# Mutations in an antibody Fv designed against a Costars family protein

The target was a Costars family protein from Mesangiospermae: MNVEEEVGKLKEEIQRLGQQQPDGSYKVKFGVLFNDDRCANIFEALVGTLRAAKKRKFVTYDGELLLQGVHDNVEITLLPPVVAAA

The starting Fv, numbered sequentially along each chain: VH: DVHLQESGPGLVKPSQSLSLTCYVTGYSITRRYVWTWIRQFPGNKLEWMGYISFSGIIDYNPSLKNRISITRDTSKNQFFLKLNSVTAEDTASYYCAATRSIGESMIEYWGQGTTLTVSS VL: QIVLTQSPAIMSASPGEKVTLTCSASSTSLSQFLYWYQQKPGSSPKLWIYSASNLASGVPARFSGSGSGTSYSLTISSLEAEDGASYFCHQDRDLPFTFGGGTKLEIK

Predicted complex (target, then binder):
């Protein structure tokens, strides 16, 4: 699976596991993503996919290389898509 | 258990490149862990230099970005540090380290370190 | 970059005393990104505390870590002779990852 496909699936999984915010963003803790069985089957390297998504400004979170068990409570925010005004 | 050992030339002349090898036994460097280089200057100040993760993610200290390269050879289970254009300010003890969490515990192994002197 | 300032730089204390070492971050809340390392002369550093307050494997229960925001402490409830070492705080929240200047703890 290439990085573009993994980033696309990451958005879907954050939407599934996270909570929608009033501004249309989604928030989920790193530990919730890391420990989810479906995510474990989709992503070869979840932290790498998160880094790629952050670089592309689809997600934001504190930190750089997140470590399971250490950074589980770090909140991942999926930013709302930029769309043209209706 | 993971064991790490640094190896390098001990002495390097200014303007040349230093090259260090971290020999890893007891675990595959592509399985887990973050594989890191850290140096300690005379006077005991520690500096994080950079890492290569098990999945191949690389980050460098921005102060070294144009001089540093971290690579690996997965068939030999080794990872490497190259630092170009060295000066006397690069004289330090160089450590490789491996970091991973298992469950609620964090595990970190360090090599014993190797001293590298930059001198005419 | 996040500057970590450790106080005091050098401390002397006797066995049985309570000892507290501090680490301050320049401007950024660290929380789970704050670590402590112990280093004895001639040896590499050892991970001592992670996520500000979690003891690494094998660390005696007399050690504790605390703090939030930009202010953190390592406390030894009853000092033992084997605790003489340098202690460094470290952060991996923002690149470059940084260490504090260290506190050298000397046993009287």
């Amino acid at each position: 699976m290439n990085v573009e496909e993994e980033v696309g699936k990451l958005k879907e999984e954050i939407q599934r596991l996270g909570q929608q915010q009033p501004d249309g963003s989604y928030k989920v803790k790193f530990g919730v993503l890391f420990n989810d069985d479906r995510c474990a089957n989709i992503f070869e390297a979840l932290v790498g996919t998160l880094r790629a998504a952050k670089k592309r400004k689809f997600v934001t979170y504190d930190g750089e290389l997140l470590l399971q068990g250490v950074h589980d409570n770090v909140e991942i925010t999926l930013l709302p898509p930029v769309v043209a005004a209706a | 258990d993971v064991h790490l050992q640094e190896s390098g030339p001990g002495l390097v002349k200014p303007s040349q490149s230093l090259s260090l090898t971290c020999y890893v036994t007891g675990y595959s460097i592509t399985r887990r862990y973050v594989w890191t280089w850290i140096r300690q200057f005379p006077g005991n100040k520690l500096e994080w230099m950079g890492y290569i993760s098990f999945s191949g993610i690389i980050d460098y200290n921005p102060s070294l970005k144009n001089r540093i390269s971290i690579t690996r050879d997965t068939s030999k289970n080794q990872f490497f540090l190259k630092l170009n254009s060295v000066t006397a300010e690069d004289t330090a003890s160089y450590y490789c380290a491996a970091t991973r969490s298992i469950g609620e515990s964090m595990i970190e192994y360090w090599g014993q370190g190797t001293t590298l002197t930059v001198s005419s | 970059q996040i500057v970590l300032t450790q106080s005091p730089a050098i401390m002397s204390a006797s066995p049985g005393e309570k000892v507290t070492l501090t680490c301050s971050a320049s401007s950024t809340s660290l929380s789970q990104f704050l670590y402590w390392y112990q280093q004895k002369p001639g040896s590499s550093p050892k991970l001592w505390i992670y996520s500000a307050s979690n003891l690494a494997s094998g660390v005696p229960a007399r050690f504790s870590g605390s703090g939030s925001g930009t202010s953190y402490s390592l406390t030894i409830s009853s000092l033992e002779a084997e605790d003489g070492a340098s202690y460094f705080c470290h952060q991996d929240r923002d690149l470059p990852f940084t260490f504090g200047g260290g506190t050298k703890l000397e046993i009287k």

All structures and effects described here were computed, and none rests on a binding measurement.

## Heavy S105G

Heavy S105G, in CDR-H3, was predicted to leave binding essentially unchanged. Ser105 had no steady contact with the target, and neither did the glycine, so removing the side chain neither cost nor added an interaction. The starting design remained the current lead.

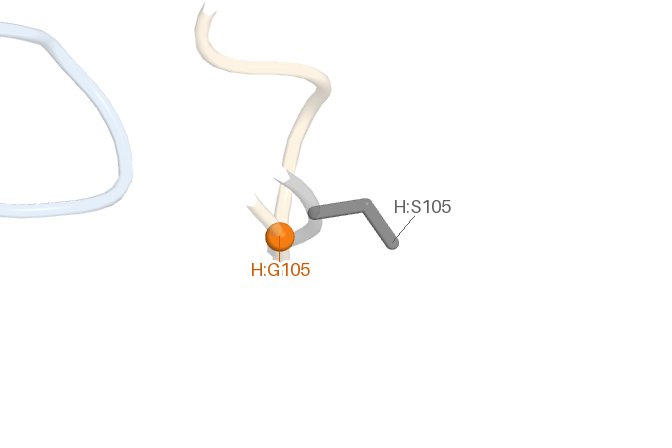
Heavy S105G, with no target residue near enough to draw; close-ups show the old side chain in gray, the new one in orange and target residues in blue. Here and below, any dashes link polar atoms that lie close in one sampled model; the text counts only contacts that most of the models share.

## Light R93T

Light R93T was predicted to diminish binding and was set aside. In CDR-L3, Arg93 had packed against target Asp62 and formed a salt bridge with it. Threonine is short and uncharged, so loss of that pairing was the likely cause, although the variant could not be placed on the target reliably.

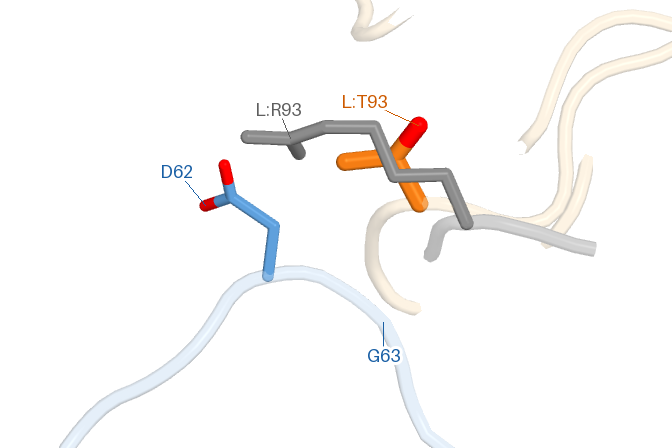
Light R93T beside target Asp62 and Gly63.

## Light L95R

A large drop in predicted binding followed light L95R, also in CDR-L3. Leu95 had rested against target Glu64. An arginine might seem a natural partner for glutamate, but no dependable model emerged to support such a pair. Leucine may have suited the site by covering the nonpolar stem of the glutamate. The mutation was discarded.

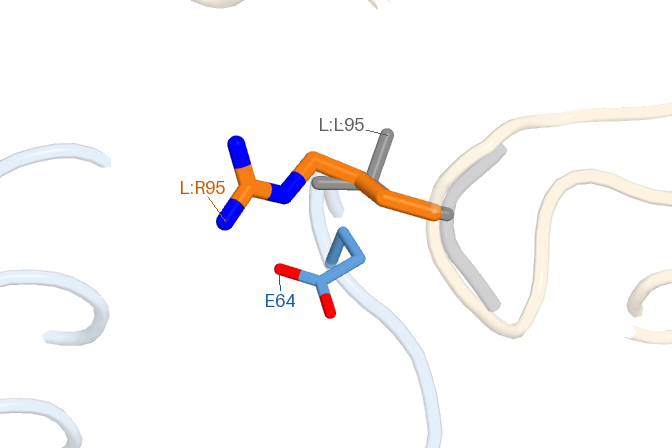
Light L95R beside target Glu64.

## Light Q32T

Light Q32T, in CDR-L1, diminished predicted binding and was not kept. Gln32 had hydrogen-bonded to the backbone of target Asn73 and packed against Asn73 and Val74. The variant's position on the target was uncertain, but threonine, though polar, probably lacked the reach to do the same.

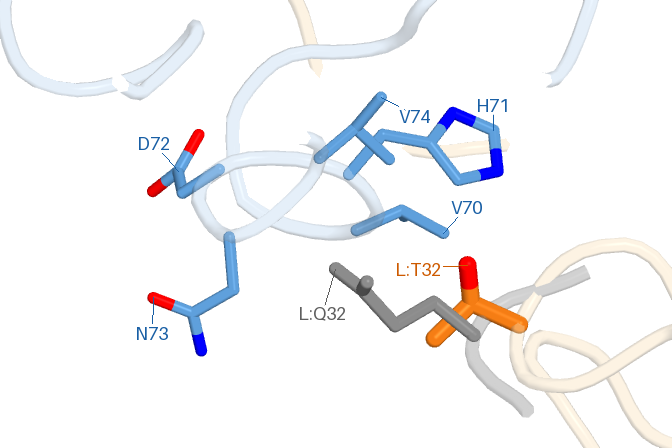
Light Q32T with the target loop from Val70 to Val74.

## Light Q32S and R93N

Together, light Q32S and R93N were predicted to diminish binding sharply. They shortened both the glutamine that reached the backbone of target Asn73 and the arginine that paired with target Asp62, removing the latter's charge as well. Losing two polar anchors would plausibly cost more than losing one, but there was no trustworthy structure, and the two effects could not be separated. Neither mutation was retained.

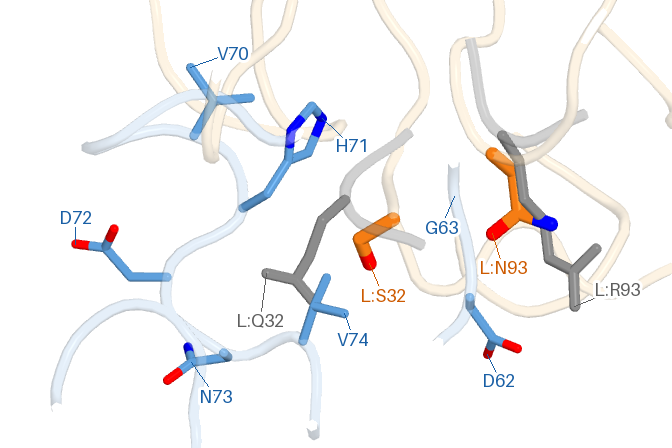
Light Q32S and R93N laid onto the earlier design's pose, with target Asp62, Gly63 and Val70 to Val74.

## Light Q32T and L95K

Pairing light Q32T with L95K also diminished predicted binding, leaving the current lead in place. The mutations replaced the side chains that had met target Asn73, Val74 and Glu64, and the new contacts were unresolved. Since Q32T alone had caused a comparable decline, lysine could not be assigned a penalty of its own, but a positive charge near Glu64 brought no evident rescue.

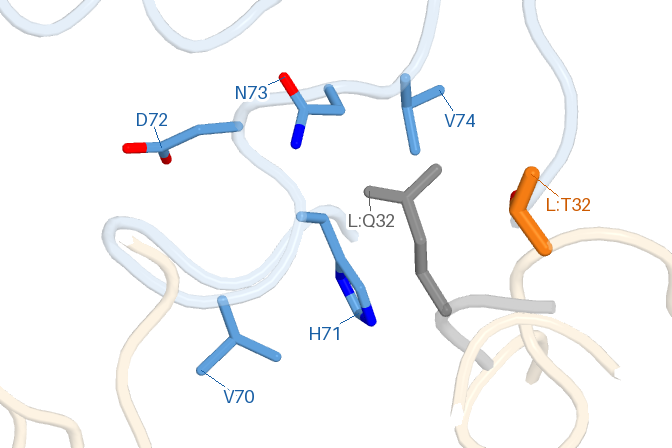
Light Q32T from this variant, with target Val70 to Val74.

## Heavy Y51S

Predicted binding held about level with heavy Y51S, in CDR-H2. Tyr51 had hydrogen-bonded to target Arg51 and packed against target Leu65, whereas serine only grazed Leu65. Heavy Val34 also lost its contact with Leu65, while heavy Ile57 gained one. This exchange may have offset part of the loss, and the tyrosine's hydrogen bond appeared dispensable. With no gain from the change, the current lead kept Tyr51.

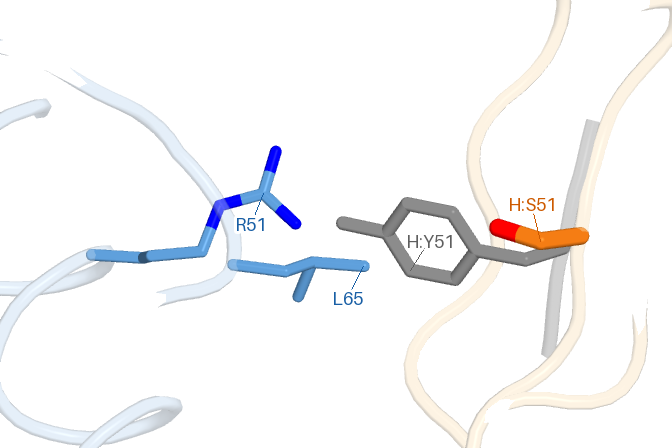
Heavy Y51S with target Arg51 and Leu65.

## Light D92H

Light D92H was predicted to diminish binding severely and was dropped. Asp92, in CDR-L3, had only brushed target Glu64, Leu67 and His71, so its contacts did not account for so large an effect. The bulkier ring may have crowded the site or disturbed the CDR, but the variant's placement was too uncertain to tell.

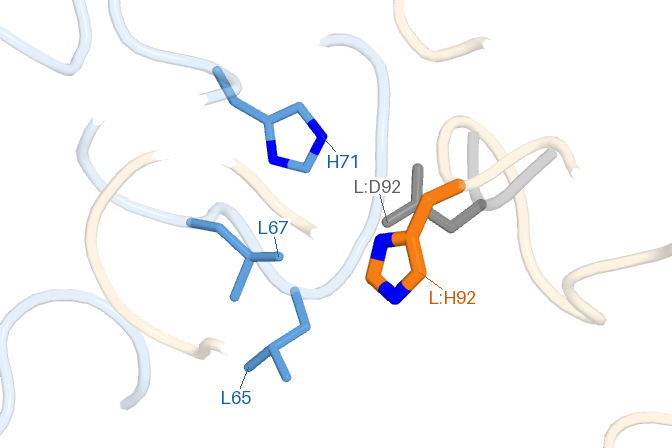
Light D92H laid onto the earlier design's pose, with target Leu65, Leu67 and His71.

## Light R93K and L95Y

The combination of light R93K and L95Y greatly diminished predicted binding and was not pursued. Lysine kept the positive charge that had faced target Asp62, but lacked arginine's broad, hydrogen-bonding guanidinium group. Tyrosine put a large ring where leucine had met target Glu64. No reliable complex was obtained, and either change could have been responsible.

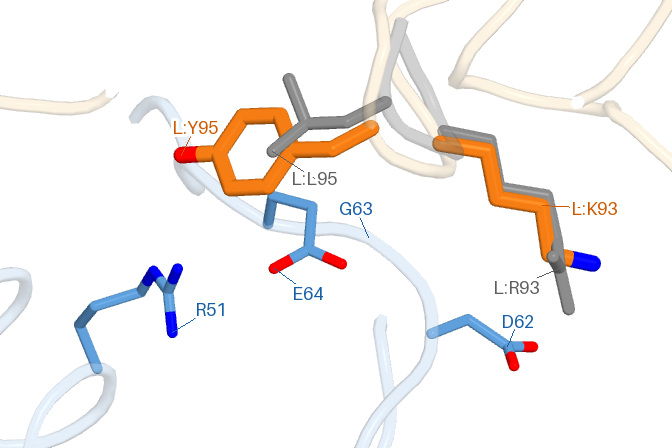
Light R93K and L95Y with target Arg51, Asp62, Gly63 and Glu64.

## Light L95A

Trimming the side chain with light L95A was predicted to diminish binding, so leucine stayed. A methyl group probably could not cover target Glu64 as leucine had, though the geometry remained in doubt. With both alanine and arginine scoring against the change on their own, the position appeared to prefer a medium-sized nonpolar residue.

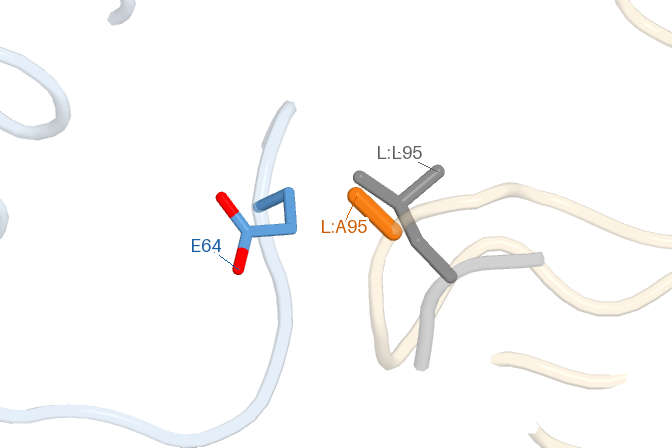
Light L95A beside target Glu64.

## Heavy G103N and light Q32L

Heavy G103N with light Q32L diminished predicted binding, and both were set aside. Gly103, in CDR-H3, had used its backbone to hydrogen-bond with target Gln68, and adding a side chain may have restricted the loop's shape. Leucine at light position 32 could not replace glutamine's hydrogen bond to the backbone of target Asn73. Both explanations were tentative, since the mutations came together and the model was unreliable.

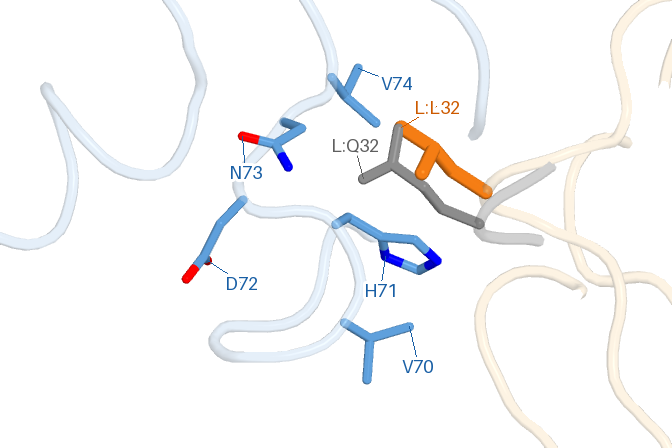
Light Q32L from this variant, with target Val70 to Val74.

## Heavy D59Q

Heavy D59Q, in CDR-H2, was predicted to diminish binding steeply and was rejected. Asp59 had formed a salt bridge with target Arg51, which the longer, neutral glutamine could not reproduce. The variant had no well-defined placement, but the contrast with heavy Y51S suggested that Arg51 needed its charged partner more than its hydrogen bond to tyrosine.

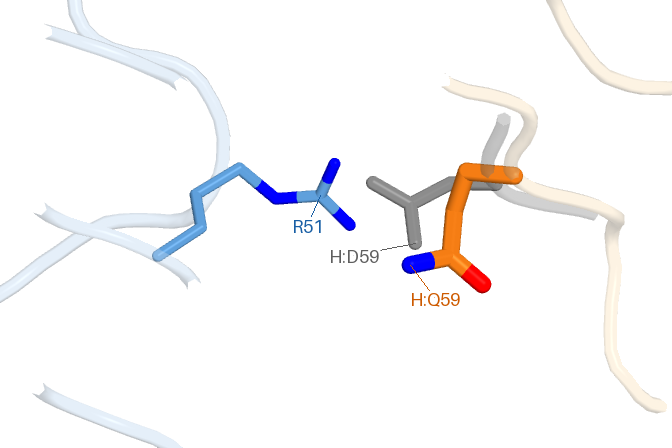
Heavy D59Q beside target Arg51.

## Heavy I102S and light F97Y

Heavy I102S with light F97Y was predicted to boost binding, and this variant became the current lead. In CDR-H3, Ile102 had just grazed target Gln68, and serine made no steady contact. In CDR-L3, Phe97 had packed against target Glu64, while tyrosine only skimmed Glu64 and Leu65. Elsewhere, heavy Ile57 gained packing against Leu65. A small adjustment in fit may have helped, but the contacts gave no clear explanation, and neither mutation could be credited alone.

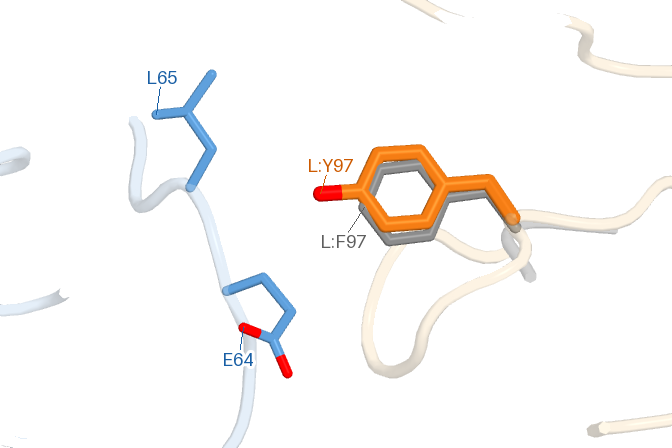
Light F97Y from this variant, with target Glu64 and Leu65.

## Heavy S55D

Adding heavy S55D, in CDR-H2, boosted predicted binding further and gave a new current lead. Ser55 had made no steady contact, whereas aspartate reached far enough to touch target Ala45 lightly. No salt bridge appeared, so the gain may have come from a small extension of the interface or a change in the loop's shape.

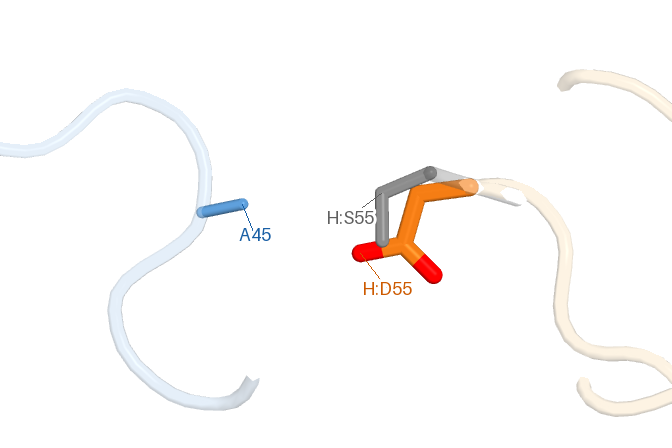
Heavy S55D beside target Ala45.

## Heavy Y33Q

Heavy Y33Q, in CDR-H1, was predicted to boost binding and was carried forward. Neither tyrosine nor glutamine contacted the target steadily, but heavy Asp55 now packed against target Ala45. The effect was therefore probably indirect: removing the ring may have let the neighboring CDR-H2 settle closer.

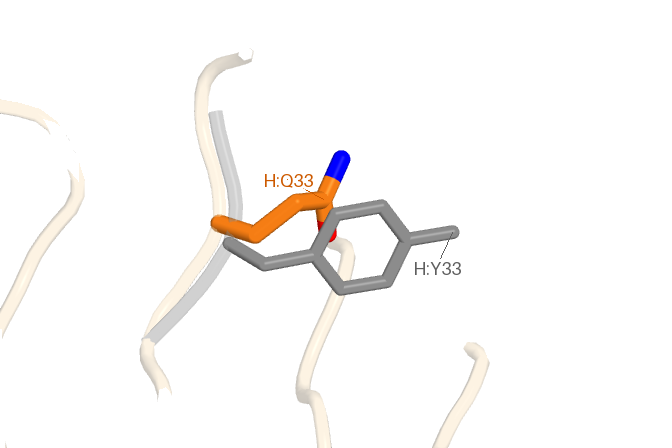
Heavy Y33Q, with no target residue near enough to draw.

## Heavy R32T and S105G

Predicted binding rose with heavy R32T and S105G, and both entered the current lead. In CDR-H1, Arg32 had grazed target Phe34, while threonine had no steady contact. Gly105 lay lightly against target Gln68 and Gly69, where serine had made no lasting contact. Heavy Ser102 also gained a backbone-to-backbone hydrogen bond with Gln68.

Glycine's flexibility may have helped CDR-H3 approach the target loop. However, S105G alone had been neutral in the starting design, so the benefit could have come from R32T, from the pair, or from the mutations accumulated since then.

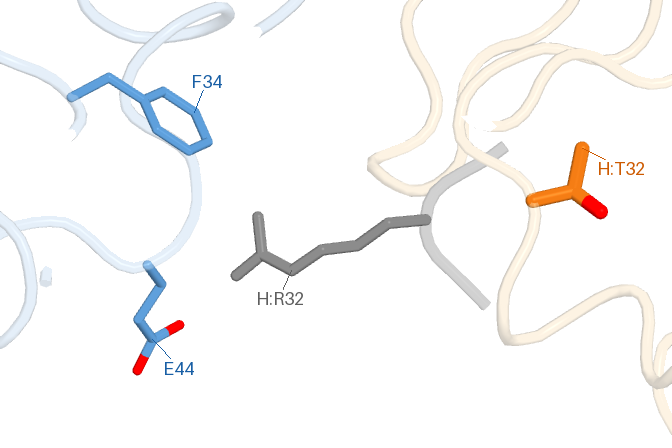
Heavy R32T from this variant, with target Phe34 and Glu44.

## Light F33Y and Y97L

Light F33Y with Y97L was predicted to diminish binding, and the current lead stood. In CDR-L1, Tyr33 preserved phenylalanine's packing against target Asp62, Gly63, Leu66, His71 and Val74, and added a hydrogen bond to the backbone of Asp62. Heavy Asp55 gained another, to the backbone of target Gly48.

Two interactions that the current lead had acquired were lost, however. Leu97 did not maintain Tyr97's packing against target Glu64, and light Asp92 no longer hydrogen-bonded to target His71. These losses may have outweighed the new hydrogen bonds, although the cost could not be assigned to either mutation.

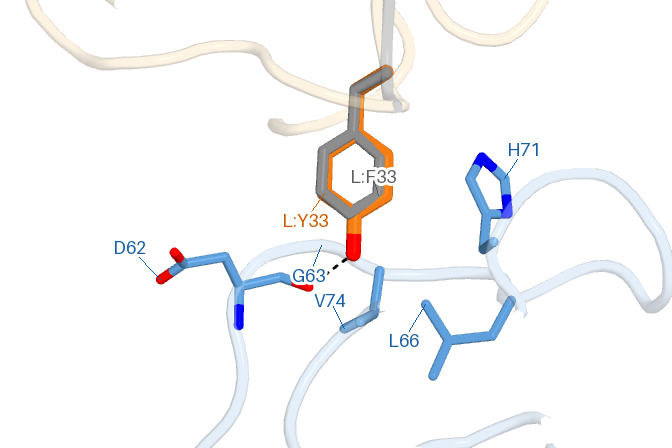
Light F33Y from this variant, with target Asp62, Gly63, Leu66, His71 and Val74.

## Heavy S53K and S101F

Heavy S53K with S101F was predicted to diminish binding markedly and was not adopted. In CDR-H2, lysine packed against target Leu65 as serine had, but brought a charge to a nonpolar contact. In CDR-H3, Phe101 packed against target Gln68 and Gly69 at the expense of serine's hydrogen bond to the Gln68 backbone. Heavy Ser102 lost its backbone bond to Gln68 too, and light Gln32 lost packing against target His71 and Val74. The added bulk may have shifted the Fv on the target, though the mutations' separate roles were unknown.

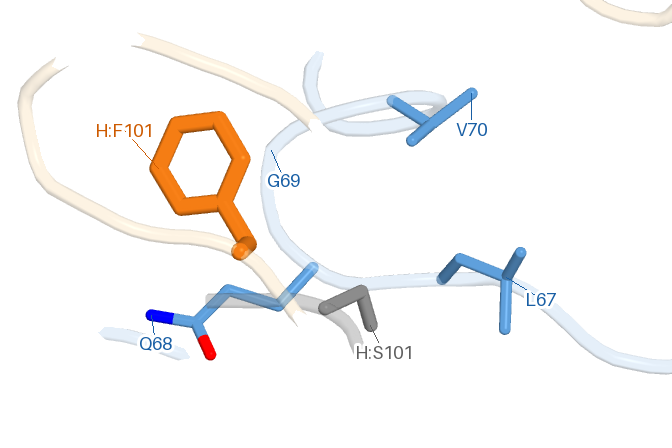
Heavy S101F from this variant, with target Leu67, Gln68, Gly69 and Val70.

## The final design and what the target favored

The best design carried heavy R32T, Y33Q, S55D, I102S and S105G, together with light F97Y. It was predicted to bind far better than the starting Fv, and its interface was modelled with confidence.

Its sequence was: VH: DVHLQESGPGLVKPSQSLSLTCYVTGYSITRTQVWTWIRQFPGNKLEWMGYISFDGIIDYNPSLKNRISITRDTSKNQFFLKLNSVTAEDTASYYCAATRSSGEGMIEYWGQGTTLTVSS VL: QIVLTQSPAIMSASPGEKVTLTCSASSTSLSQFLYWYQQKPGSSPKLWIYSASNLASGVPARFSGSGSGTSYSLTISSLEAEDGASYFCHQDRDLPYTFGGGTKLEIK

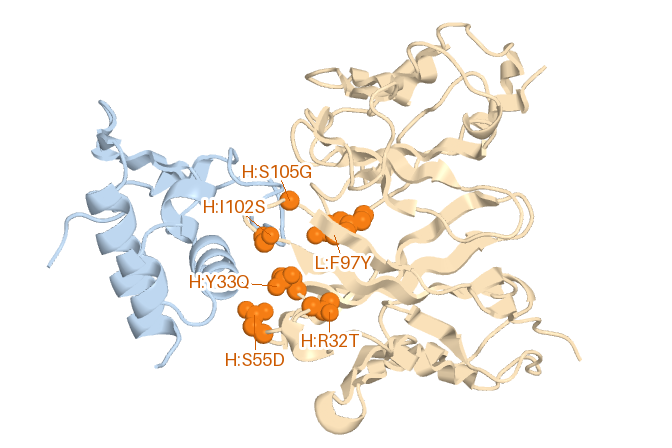
The final complex, with the target in pale blue, the binder in pale orange and side chains that differ from the start as orange spheres.

The predictions favored a binder that followed the target loop from Asp62 to Val74 and held the helical Arg51 beside it. Two charge pairs appeared central: an aspartate at heavy position 59 for target Arg51, and an arginine at light position 93 for target Asp62. The light chain also did best with the long, polar Gln32 reaching the backbone of target Asn73 and Val74, the small, acidic Asp92 at target His71, and the nonpolar Leu95 against target Glu64, alongside Tyr97.

Aromatic and aliphatic side chains supplied much of the packing. Light Phe33 lay across the target loop, while light Tyr35, light Tyr50 and heavy Met106 surrounded target Val70, whose backbone hydrogen-bonded to light Ser51. Heavy Val34, Tyr51, Ser53 and Ile57 met target Leu65, although Tyr51 tolerated replacement by serine. The favored CDR-H3 used small residues, with Ser101 and Ser102 hydrogen-bonding to the backbone of target Gln68.

The predictions argued against neutralizing either salt bridge, shortening light Gln32, putting histidine at light position 92, or exchanging light Leu95 for a tiny or positively charged residue. Enlarging heavy positions 53 and 101 together was also disfavored. Gains came mostly from the margins of the heavy-chain interface, including Asp55 near target Ala45, in variants that preserved the central salt bridges.